# A nanobody against a PIN domain protein

The target is a PIN domain-containing protein from the Microgenomates group, possibly a single domain of it.

Target sequence: MKYLLDTHVFIWWLEADQRLSQNLKRIIDNPNNIKFVSVATFWEIIIKVHTKKLFLKTPVKNILKNFEFETLEINLKHVLGLEKLPDYHKDPFDRMLIAQAKVEDCTLITNDPKIQKYKVKIVG

Starting nanobody, numbered sequentially rather than by an antibody scheme: QVQLQESGGGLVQAGGSLRLSCAASGSISSDAKITWYRQAPGKQREWVATMRSFNVLVYASSVEGRFTLSRDNAKNTVYLQMNSLKPEDTAVYYCNLFQERKRYWGQGTQVTVSS

Folding the sequences together gives this model.
């Protein structure tokens, strides 16, 4: 199974946040599952840390030091996938994750109710 | 350059207990990931349990409630306490350490659970 983590789920996993359910921990920590983190997620994190909208317990350099997920880069196909994406969600980072999940046929790990309105595979 | 050595396997009757050890030749960092796998003859390697940063412990559904991870940093050792053992738990158990983008494997220890 191929999974794409949304940004909040990734941060919750990194920092042992109790908001991440035991079921989602099993999915993410099971080495037989393929897990992606998008460069869009890193981009969002860097912006939010710089603008003081996010405080991380784990510095970004330490995240990369032990990073073992697959990084999902953004390509033109992903960007074009935004063109016909309905406007249920307006956050450009979340919209990119939805487009990437559809294009790459990944199950998106998220509990955001706005994302559940899209025709994309979701767990969370 | 870390070497891992599993120990503590053996023959035990169903319902019994064993404690496996995974001893590292060097320091295990606080943000290291230690994963136990097992492999029975003719089967694919199966994930058992993971210990990672912030002492997060995650178990496969087949062992949750019966197996417990712990670590002793002074001894650079991680333990897998296995209770209520079943014949299905018979396998070679391997520990895997991931730290600083490198993976290390032990040679494995045999666990045999007789009915």
């Amino acid at each position: 199974m191929k999974y794409l983590l949304d940004t909040h789920v990734f941060i919750w996993w990194l920092e042992a946040d109790q908001r991440l359910s035991q079921n989602l921990k099993r999915i993410i920590d099971n080495p037989n599952n393929i897990k992606f983190v998008s460069v869009a997620t890193f981009w969002e994190i860097i912006i939010k840390v710089h603008t003081k909208k996010l405080f991380l317990k784990t510095p970004v350099k330490n995240i990369l030091k032990n990073f073992e997920f697959e990084t999902l880069e953004i390509n033109l196909k992903h960007v074009l996938g935004l063109e016909k994406l309905p406007d249920y969600h307006k956050d450009p980072f979340d919209r990119m994750l939805i487009a990437q999940a559809k294009v790459e046929d990944c199950t998106l790990i998220t509990n955001d109710p706005k994302i559940q309105k899209y025709k994309v595979k979701i767990v969370g | 350059q870390v070497q891992l050595q599993e120990s503590g396997g053996g023959l035990v009757q169903a319902g019994g207990s064993l404690r496996l050890s995974c001893a590292a030749s060097g320091s295990i960092s606080s943000d290291a990931k230690i994963t136990w796998y097992r492999q029975a003859p003719g089967k694919q390697r199966e994930w058992v349990a993971t210990m990672r940063s912030f002492n997060v412990l995650v178990y496969a559904s087949s062992v949750e409630g019966r197996f417990t991870l712990s670590r002793d940093n002074a001894k650079n050792t991680v333990y897998l306490q296995m209770n209520s053992l079943k014949p299905e738990d018979t396998a070679v158990y391997y520990c895997n350490l991931f730290q600083e983008r490198k993976r290390y494997w032990g040679q494995g220890t045999q666990v045999t659970v007789s009915s």

All structures and outcomes here are computed predictions about the interface, not measurements.

## The binder's loops around target Asp29 and Glu68

The starting nanobody is the first template. Candidate 1 mutates its aspartate 31 to asparagine, threonine 50 to valine and phenylalanine 98 to methionine. On the target, Asp31 hydrogen-bonds to Asn66, Thr50 grazes Asp29 and Phe98 rests against Glu68. The candidate ranks far worse. It cannot be placed reliably, so the loss is untraceable to any one mutation.

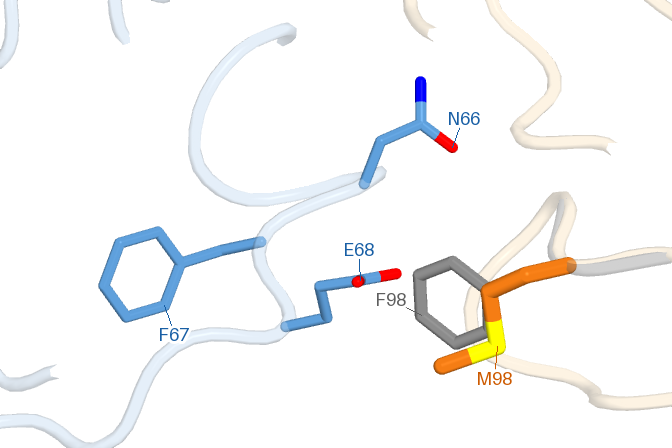
Phenylalanine 98 to methionine, overlaid on the template's pose near target Asn66, Phe67 and Glu68, with the old side chain gray, the new one orange and target residues blue. The close-ups each come from a single predicted structure, whose polar contacts are dashed; the text counts only contacts that most of the models share.

Candidate 2 changes arginine 52 to tryptophan, phenylalanine 54 to leucine and leucine 57 to histidine. Arg52 lies against target Trp13 and Asp29, hydrogen-bonding to the former's backbone and salt-bridging to the latter. Phe54 covers target Glu15 and Ala16, while Leu57 brushes Gln22. The set is predicted to be strongly deleterious. No dependable complex emerges, perhaps because tryptophan offers bulk without arginine's charge.

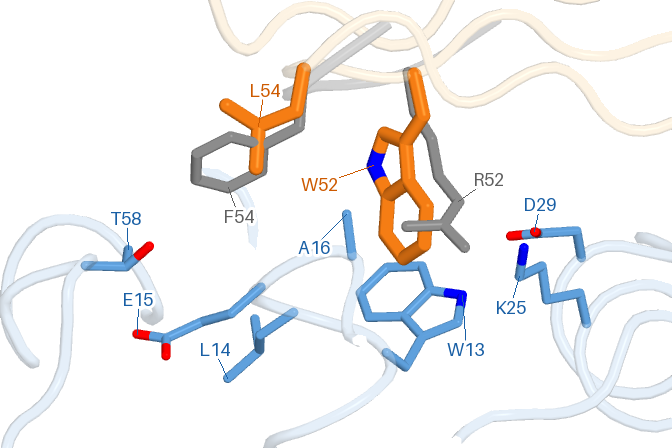
Arginine 52 to tryptophan and phenylalanine 54 to leucine, overlaid near target Trp13, Glu15 and Asp29.

At the same sites, candidate 3 takes arginine 52 to glycine, phenylalanine 54 to tyrosine and leucine 57 to isoleucine. The modelled interaction gets much weaker, and the binding mode becomes uncertain. Two mutations are conservative, so suspicion falls on glycine, which removes the side chain reaching target Trp13 and Asp29.

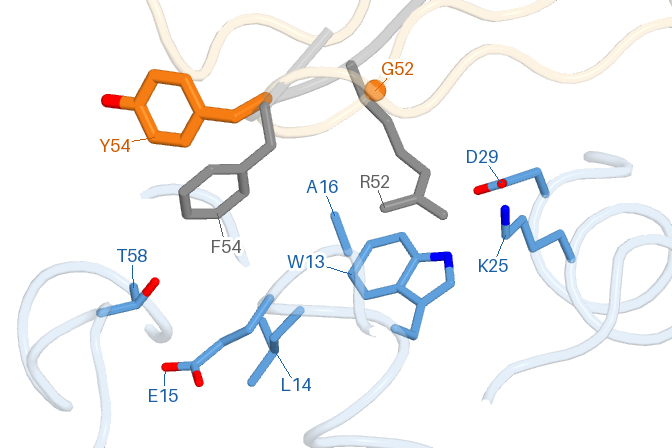
Arginine 52 to glycine and phenylalanine 54 to tyrosine, overlaid near target Trp13, Ala16 and Asp29.

Candidate 4 combines threonine 50 to valine, arginine 52 to isoleucine and tyrosine 59 to leucine. The first two sit by target Asp29, and Tyr59's backbone hydrogen-bonds to target Arg26. It underperforms badly in silico and finds no settled position. Hydrocarbon side chains are probably poor partners for the aspartate's charge.

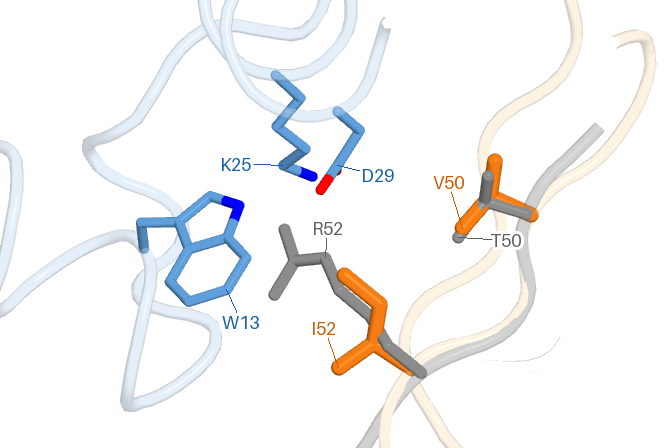
Arginine 52 to isoleucine and threonine 50 to valine, overlaid near target Trp13, Lys25 and Asp29.

Candidate 5 brings valine 56 to isoleucine, phenylalanine 98 to isoleucine and arginine 101 to histidine. The old residues touch target Ala16, Glu68 and Lys65, respectively. The trio is predicted to be very harmful. With no trustworthy structure, the cause stays open, though isoleucine may fit poorly where a flat ring lay.

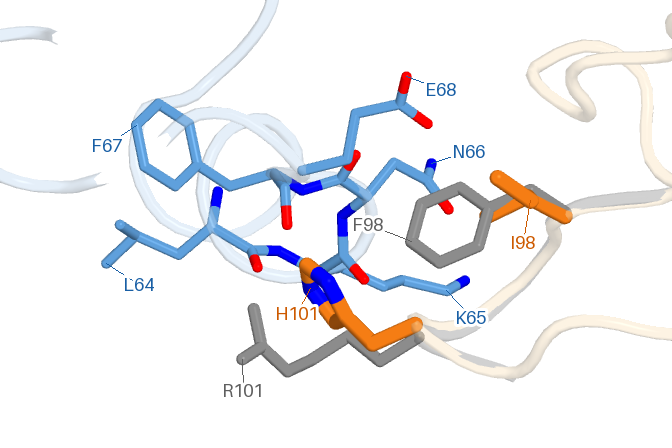
Arginine 101 to histidine and phenylalanine 98 to isoleucine, overlaid near target Lys65, Asn66 and Glu68.

## CDR1 and CDR3 along target Asn62 to Glu68

Candidate 6 pairs lysine 33 to glutamate with phenylalanine 98 to tyrosine. Both old residues contact target Glu68, Lys33 through a salt bridge. It ranks far worse, without a credible docking arrangement. Placing one carboxylate beside another likely turns attraction into repulsion.

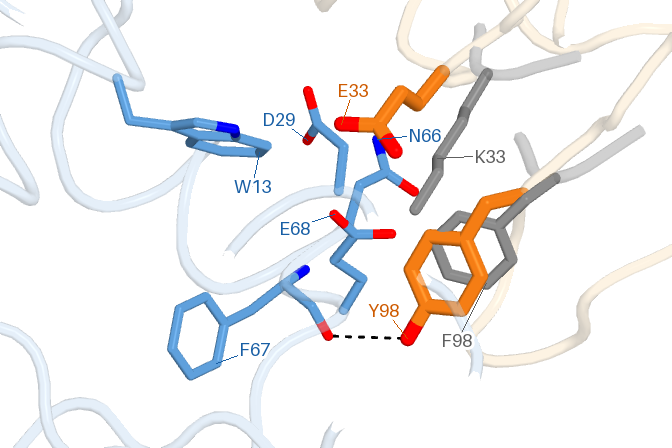
Lysine 33 to glutamate and phenylalanine 98 to tyrosine near target Asn66, Phe67 and Glu68.

Candidate 7 pairs aspartate 31 to tyrosine with arginine 101 to methionine. Asp31 hydrogen-bonds to target Asn66, and Arg101 leans on target Lys65. The modelled interaction gets stronger, and this becomes the template.

Tyr31 lies against target Thr58 and Asn62 and hydrogen-bonds to Asn62. Met101 keeps the Lys65 contact and adds a hydrogen bond between their backbones, while binder Trp47 gains contact with target Arg26. The ring plausibly covers more surface, and methionine removes a positive charge beside a lysine, but their contributions cannot be separated.

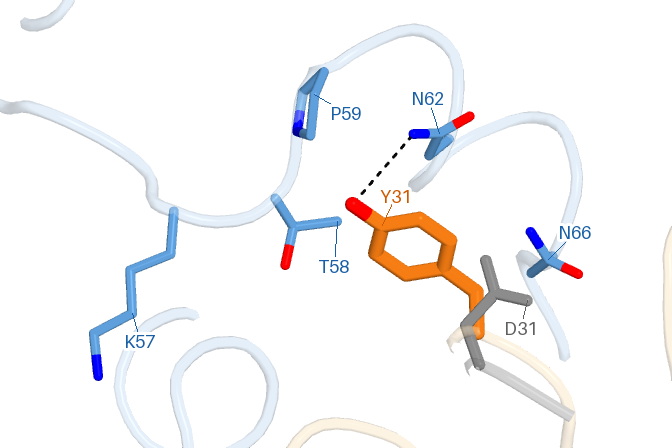
Aspartate 31 to tyrosine near target Thr58, Asn62 and Asn66.

Candidate 8 introduces lysine 33 to glycine, tyrosine 59 to lysine and glutamate 100 to lysine. Lys33 pairs with target Glu68, while the backbones of Tyr59 and Glu100 bond to target Arg26 and Asn66. The combination is predicted to be highly deleterious. Its placement is unresolved, but it deletes a salt bridge and puts lysines near target Arg26 and Lys65, either of which could hurt.

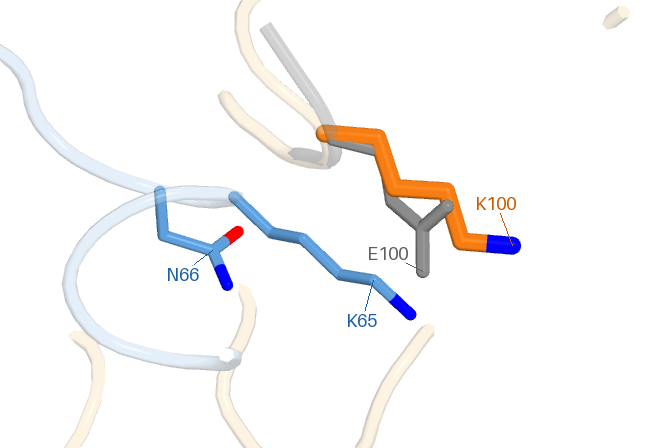
Glutamate 100 to lysine, overlaid near target Lys65 and Asn66.

In candidate 9, tyrosine 31 to lysine accompanies arginine 52 to phenylalanine. Tyr31 engages target Thr58 and Asn62, and Arg52 engages Trp13 and Asp29. It underperforms by a wide margin in silico, leaving no reliable complex. Exchanging ring and charge between these sites probably suits neither.

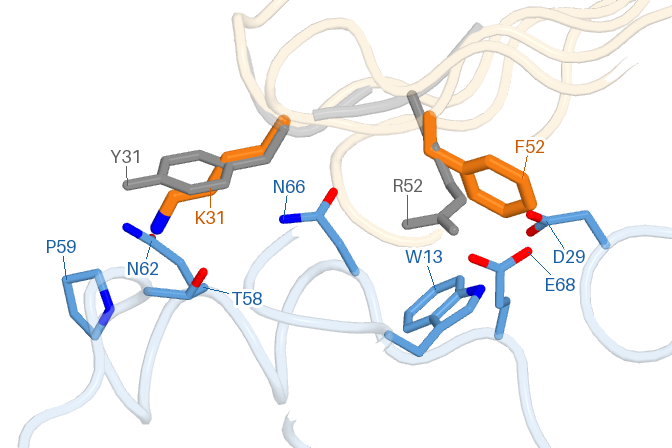
Tyrosine 31 to lysine and arginine 52 to phenylalanine, overlaid near target Asn62, Trp13 and Asp29.

Candidate 10 alters those same contacts with tyrosine 31 to asparagine and arginine 52 to leucine, adding glutamate 100 to alanine where the backbone bonds to target Asn66. The modelled interaction weakens sharply. The binder's position is again unclear, consistent with target Asp29 needing its charged partner.

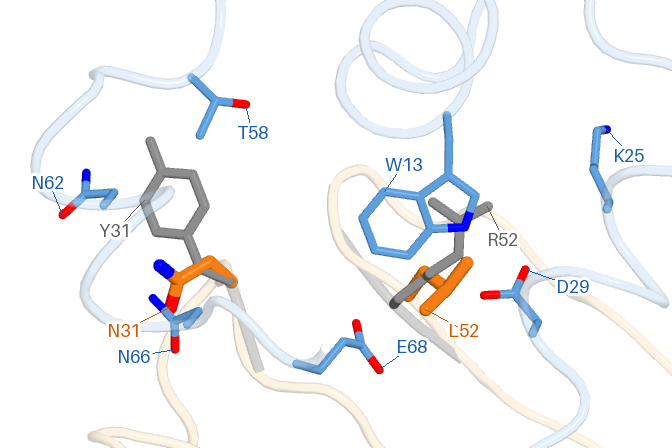
Tyrosine 31 to asparagine and arginine 52 to leucine, overlaid near target Asn62, Trp13 and Asp29.

## The target's Lys25 helix and Thr58 loop

Candidate 11 carries valine 58 to glutamine and phenylalanine 98 to arginine. Val58 sits against target Lys25, Arg26 and Asp29, and Phe98 now touches Asn66 as well as Glu68. It ranks far worse and yields no convincing structure. Glutamine may be too long here, or arginine may crowd the binder's positive charges already around Glu68.

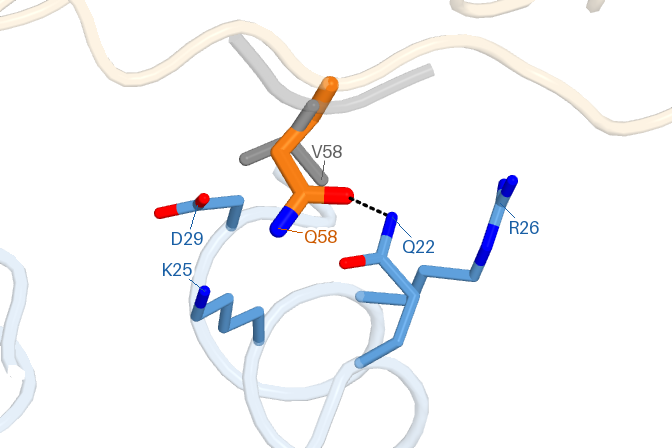
Valine 58 to glutamine near target Lys25, Arg26 and Asp29.

Candidate 12 carries serine 30 to glutamate, valine 56 to serine and valine 58 to serine. Ser30 has no lasting target contact, Val56 touches target Ala16, and Val58 lies on the Lys25 helix. The set is predicted to be beneficial and becomes the template.

Ser58 touches target Lys25 and hydrogen-bonds to Asp29, Ser56 only skims Ala16 and Lys25, and Glu30 has no steady partner. Binder Leu57 gains a backbone hydrogen bond to Lys25, and Glu100 gains a salt bridge and a backbone bond with target Lys65. In exchange, Tyr31 loses its hydrogen bond, Phe54 leaves Ala16, and Arg52 loses packing against Asp29 but keeps the salt bridge. Small polar side chains may let CDR2 settle against this charged helix, though no mutation is tested alone.

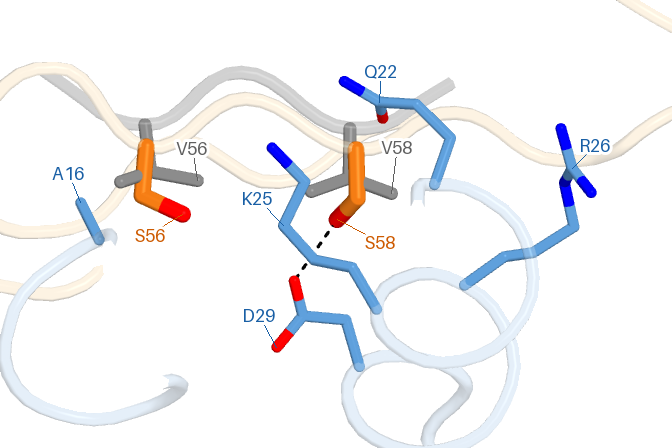
Valine 56 to serine and valine 58 to serine near target Ala16, Lys25 and Asp29.

Candidate 13 makes tyrosine 31 to arginine, phenylalanine 54 to tryptophan and glutamine 99 to glutamate. On the target, Tyr31 now spans Thr58, Asn62 and Asn66, Phe54 meets Glu15 and Lys57, and Gln99 grazes Lys65 and Asn66. These mutations are predicted to be severely harmful. The complex is too uncertain to interpret, although a lost ring at 31 or an oversized one at 54 could contribute.

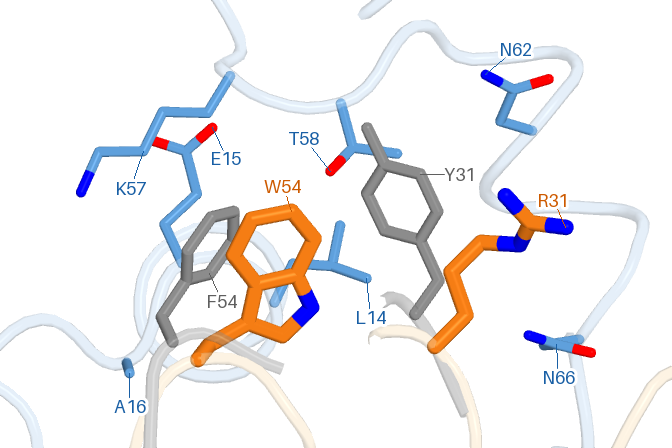
Tyrosine 31 to arginine and phenylalanine 54 to tryptophan near target Glu15, Lys57 and Asn62.

Candidate 14 joins tyrosine 31 to isoleucine, at that same patch, with asparagine 55 to glycine, which has no steady target partner. The modelled interaction gets much weaker. Ile31 reaches only target Asn66. Binder Met101 also gains contact with Asn66, but the salt bridge and backbone bonds from CDR3 to Lys65 disappear. Shorter reach may matter, as may a more flexible CDR2.

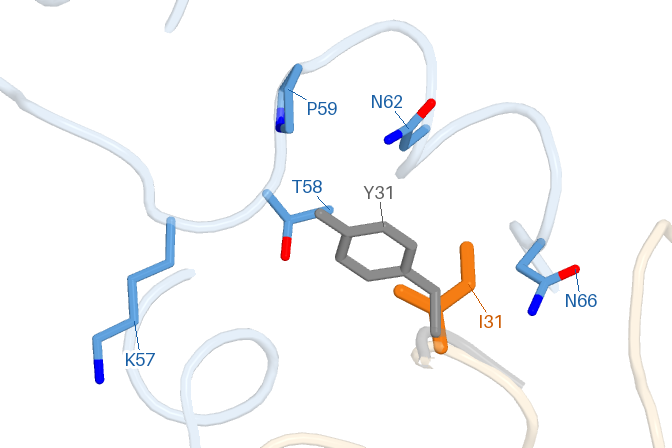
Tyrosine 31 to isoleucine near target Thr58, Asn62 and Asn66.

## Target Asn66, Glu68 and the neighboring surface

Candidate 15 comprises serine 29 to tyrosine, arginine 52 to valine and phenylalanine 98 to glutamine. On the target, Ser29 brushes Asn66, Arg52 contacts Trp13, Phe67 and Asp29, and Phe98 covers Asn66 and Glu68. It ranks far worse, with no well-defined placement. Valine presumably lacks both the reach and the charge needed at 52.

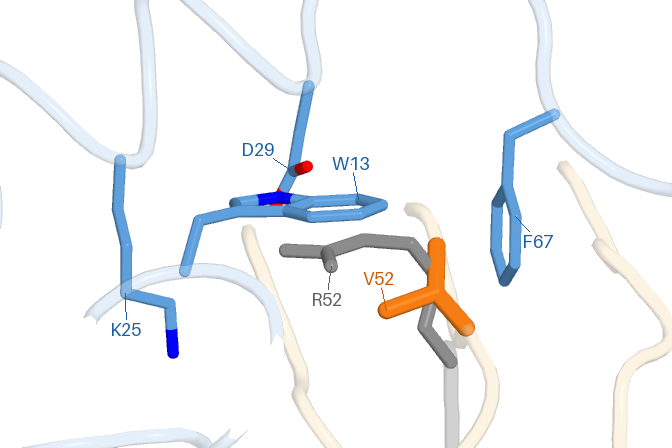
Arginine 52 to valine near target Trp13, Asp29 and Phe67.

Candidate 16 mutates tyrosine 31 to phenylalanine, lysine 33 to isoleucine and leucine 57 to alanine. Tyr31 covers the target's Asn62 patch, Lys33 pairs with Glu68, and Leu57's backbone bonds to Lys25. It underperforms in silico. Phe31 keeps the patch and adds target Pro59, Ala57 keeps the backbone bond, and binder Phe54 regains Ala16. Ile33 touches target Phe67 and Glu68 but forms no salt bridge, the likeliest cost.

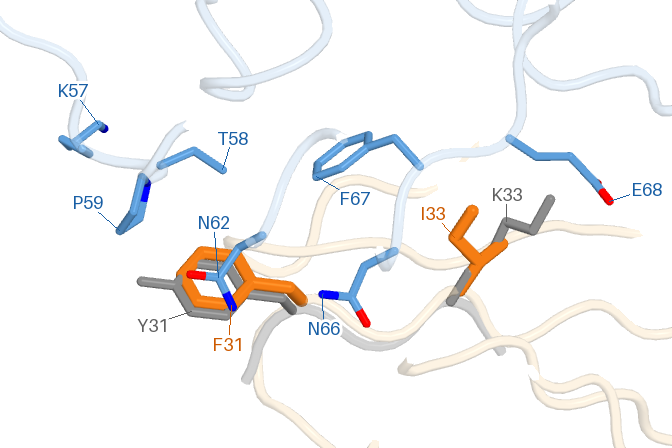
Tyrosine 31 to phenylalanine and lysine 33 to isoleucine near target Pro59, Asn62 and Glu68.

Candidate 17 couples tyrosine 31 to isoleucine with phenylalanine 98 to tyrosine. The old rings both touch target Asn66, with Tyr31 also on Thr58 and Asn62 and Phe98 on Glu68. The pair is predicted to be deleterious. Both replacements keep those partners, and only binder Lys33's packing against Glu68 is lost, so the contacts explain little. They do suggest that isoleucine's reach alone did not undo candidate 14.

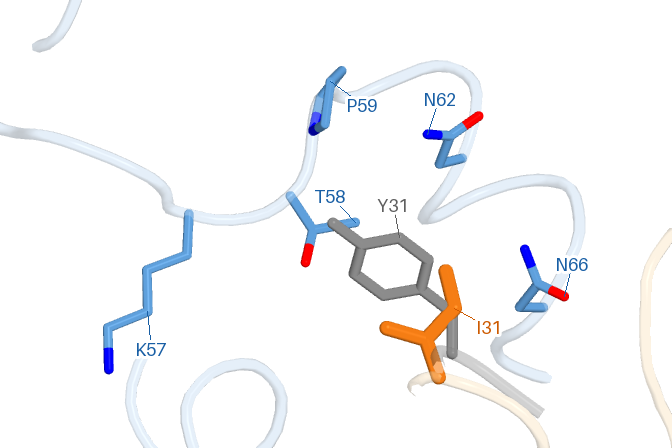
Tyrosine 31 to isoleucine beside target Thr58, Asn62 and Asn66.

Candidate 18 has leucine 57 to asparagine and arginine 103 to histidine. Leu57's backbone bonds to target Lys25, and Arg103 salt-bridges to target Glu68. The modelled interaction gets weaker. Asn57 preserves its bond, but His103, shorter and mostly uncharged, loses Glu68. Binder Glu100 releases Lys65 and Tyr31 leaves Asn66, while Met101 gains Asn66 and Phe67. The lost salt bridges probably outweigh the new packing.

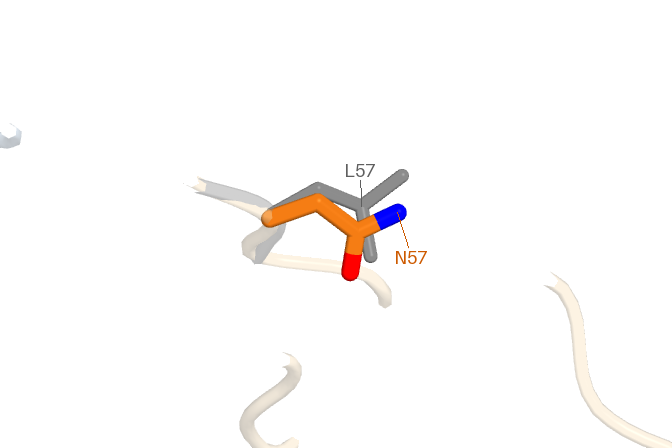
Leucine 57 to asparagine, with no target residue close enough to draw.

Candidate 19 has threonine 50 to arginine and phenylalanine 98 to lysine. Thr50 grazes target Asp29, and Phe98 rests on Asn66 and Glu68. It ranks far worse. Arg50 salt-bridges to both Asp29 and Glu68 and bonds to Asp29's backbone, while binder Lys33 and Ser61 gain contacts with Asn66 and Arg26. However, Lys98 scarcely reaches Glu68, Tyr31 leaves Asn66, and CDR3 loses its backbone bonds to Lys65. New ion pairs apparently cannot offset the disturbed fit.

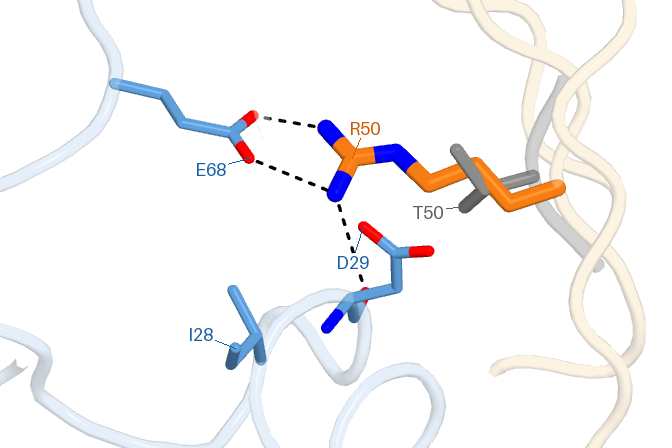
Threonine 50 to arginine near target Ile28, Asp29 and Glu68.

## What the target asks of a binder

Candidate 12 is the best design overall, ranking far better than the start with a confidently predicted interface. It carries aspartate 31 to tyrosine and arginine 101 to methionine, then serine 30 to glutamate, valine 56 to serine and valine 58 to serine.

Final sequence: QVQLQESGGGLVQAGGSLRLSCAASGSISEYAKITWYRQAPGKQREWVATMRSFNSLSYASSVEGRFTLSRDNAKNTVYLQMNSLKPEDTAVYYCNLFQEMKRYWGQGTQVTVSS

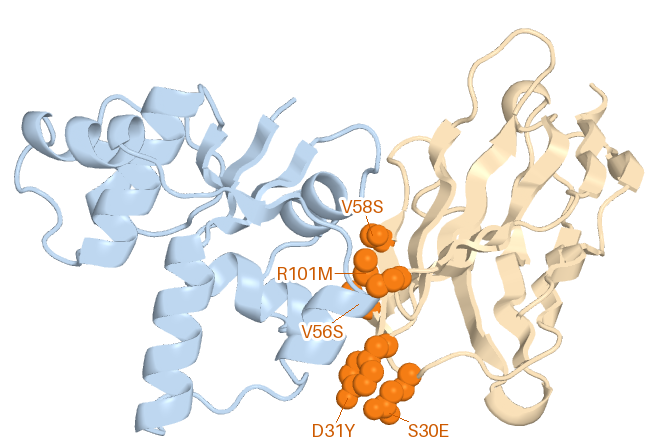
The final complex, with the target pale blue, the binder pale orange and side chains that differ from the start as orange spheres.

The predictions favor positive partners for the target's acidic residues: binder Arg52 for Asp29, also reaching Trp13 and Phe67, and Lys33 and Arg103 for Glu68. The target's Lys65 and Arg26 pair with binder Glu100 and Glu64, with uncharged Met101 alongside Lys65.

They also favor rings at the binder's packing sites: Tyr31 over target Thr58, Asn62 and Asn66, Phe98 over Asn66 and Glu68, and Phe54 by Glu15 and Lys57. Framework Tyr37 and Trp47 cover target Pro31. Along the Lys25 helix, the preferred design uses small, polar serines at 56 and 58, with backbone hydrogen bonds from 57 and 59.

The predictions disfavor replacing Arg52, Lys33 or Phe98, giving up Tyr31, and adding charge at the expense of CDR3's backbone bonds to target Lys65. Because every candidate changes several residues, each single-position preference remains an inference.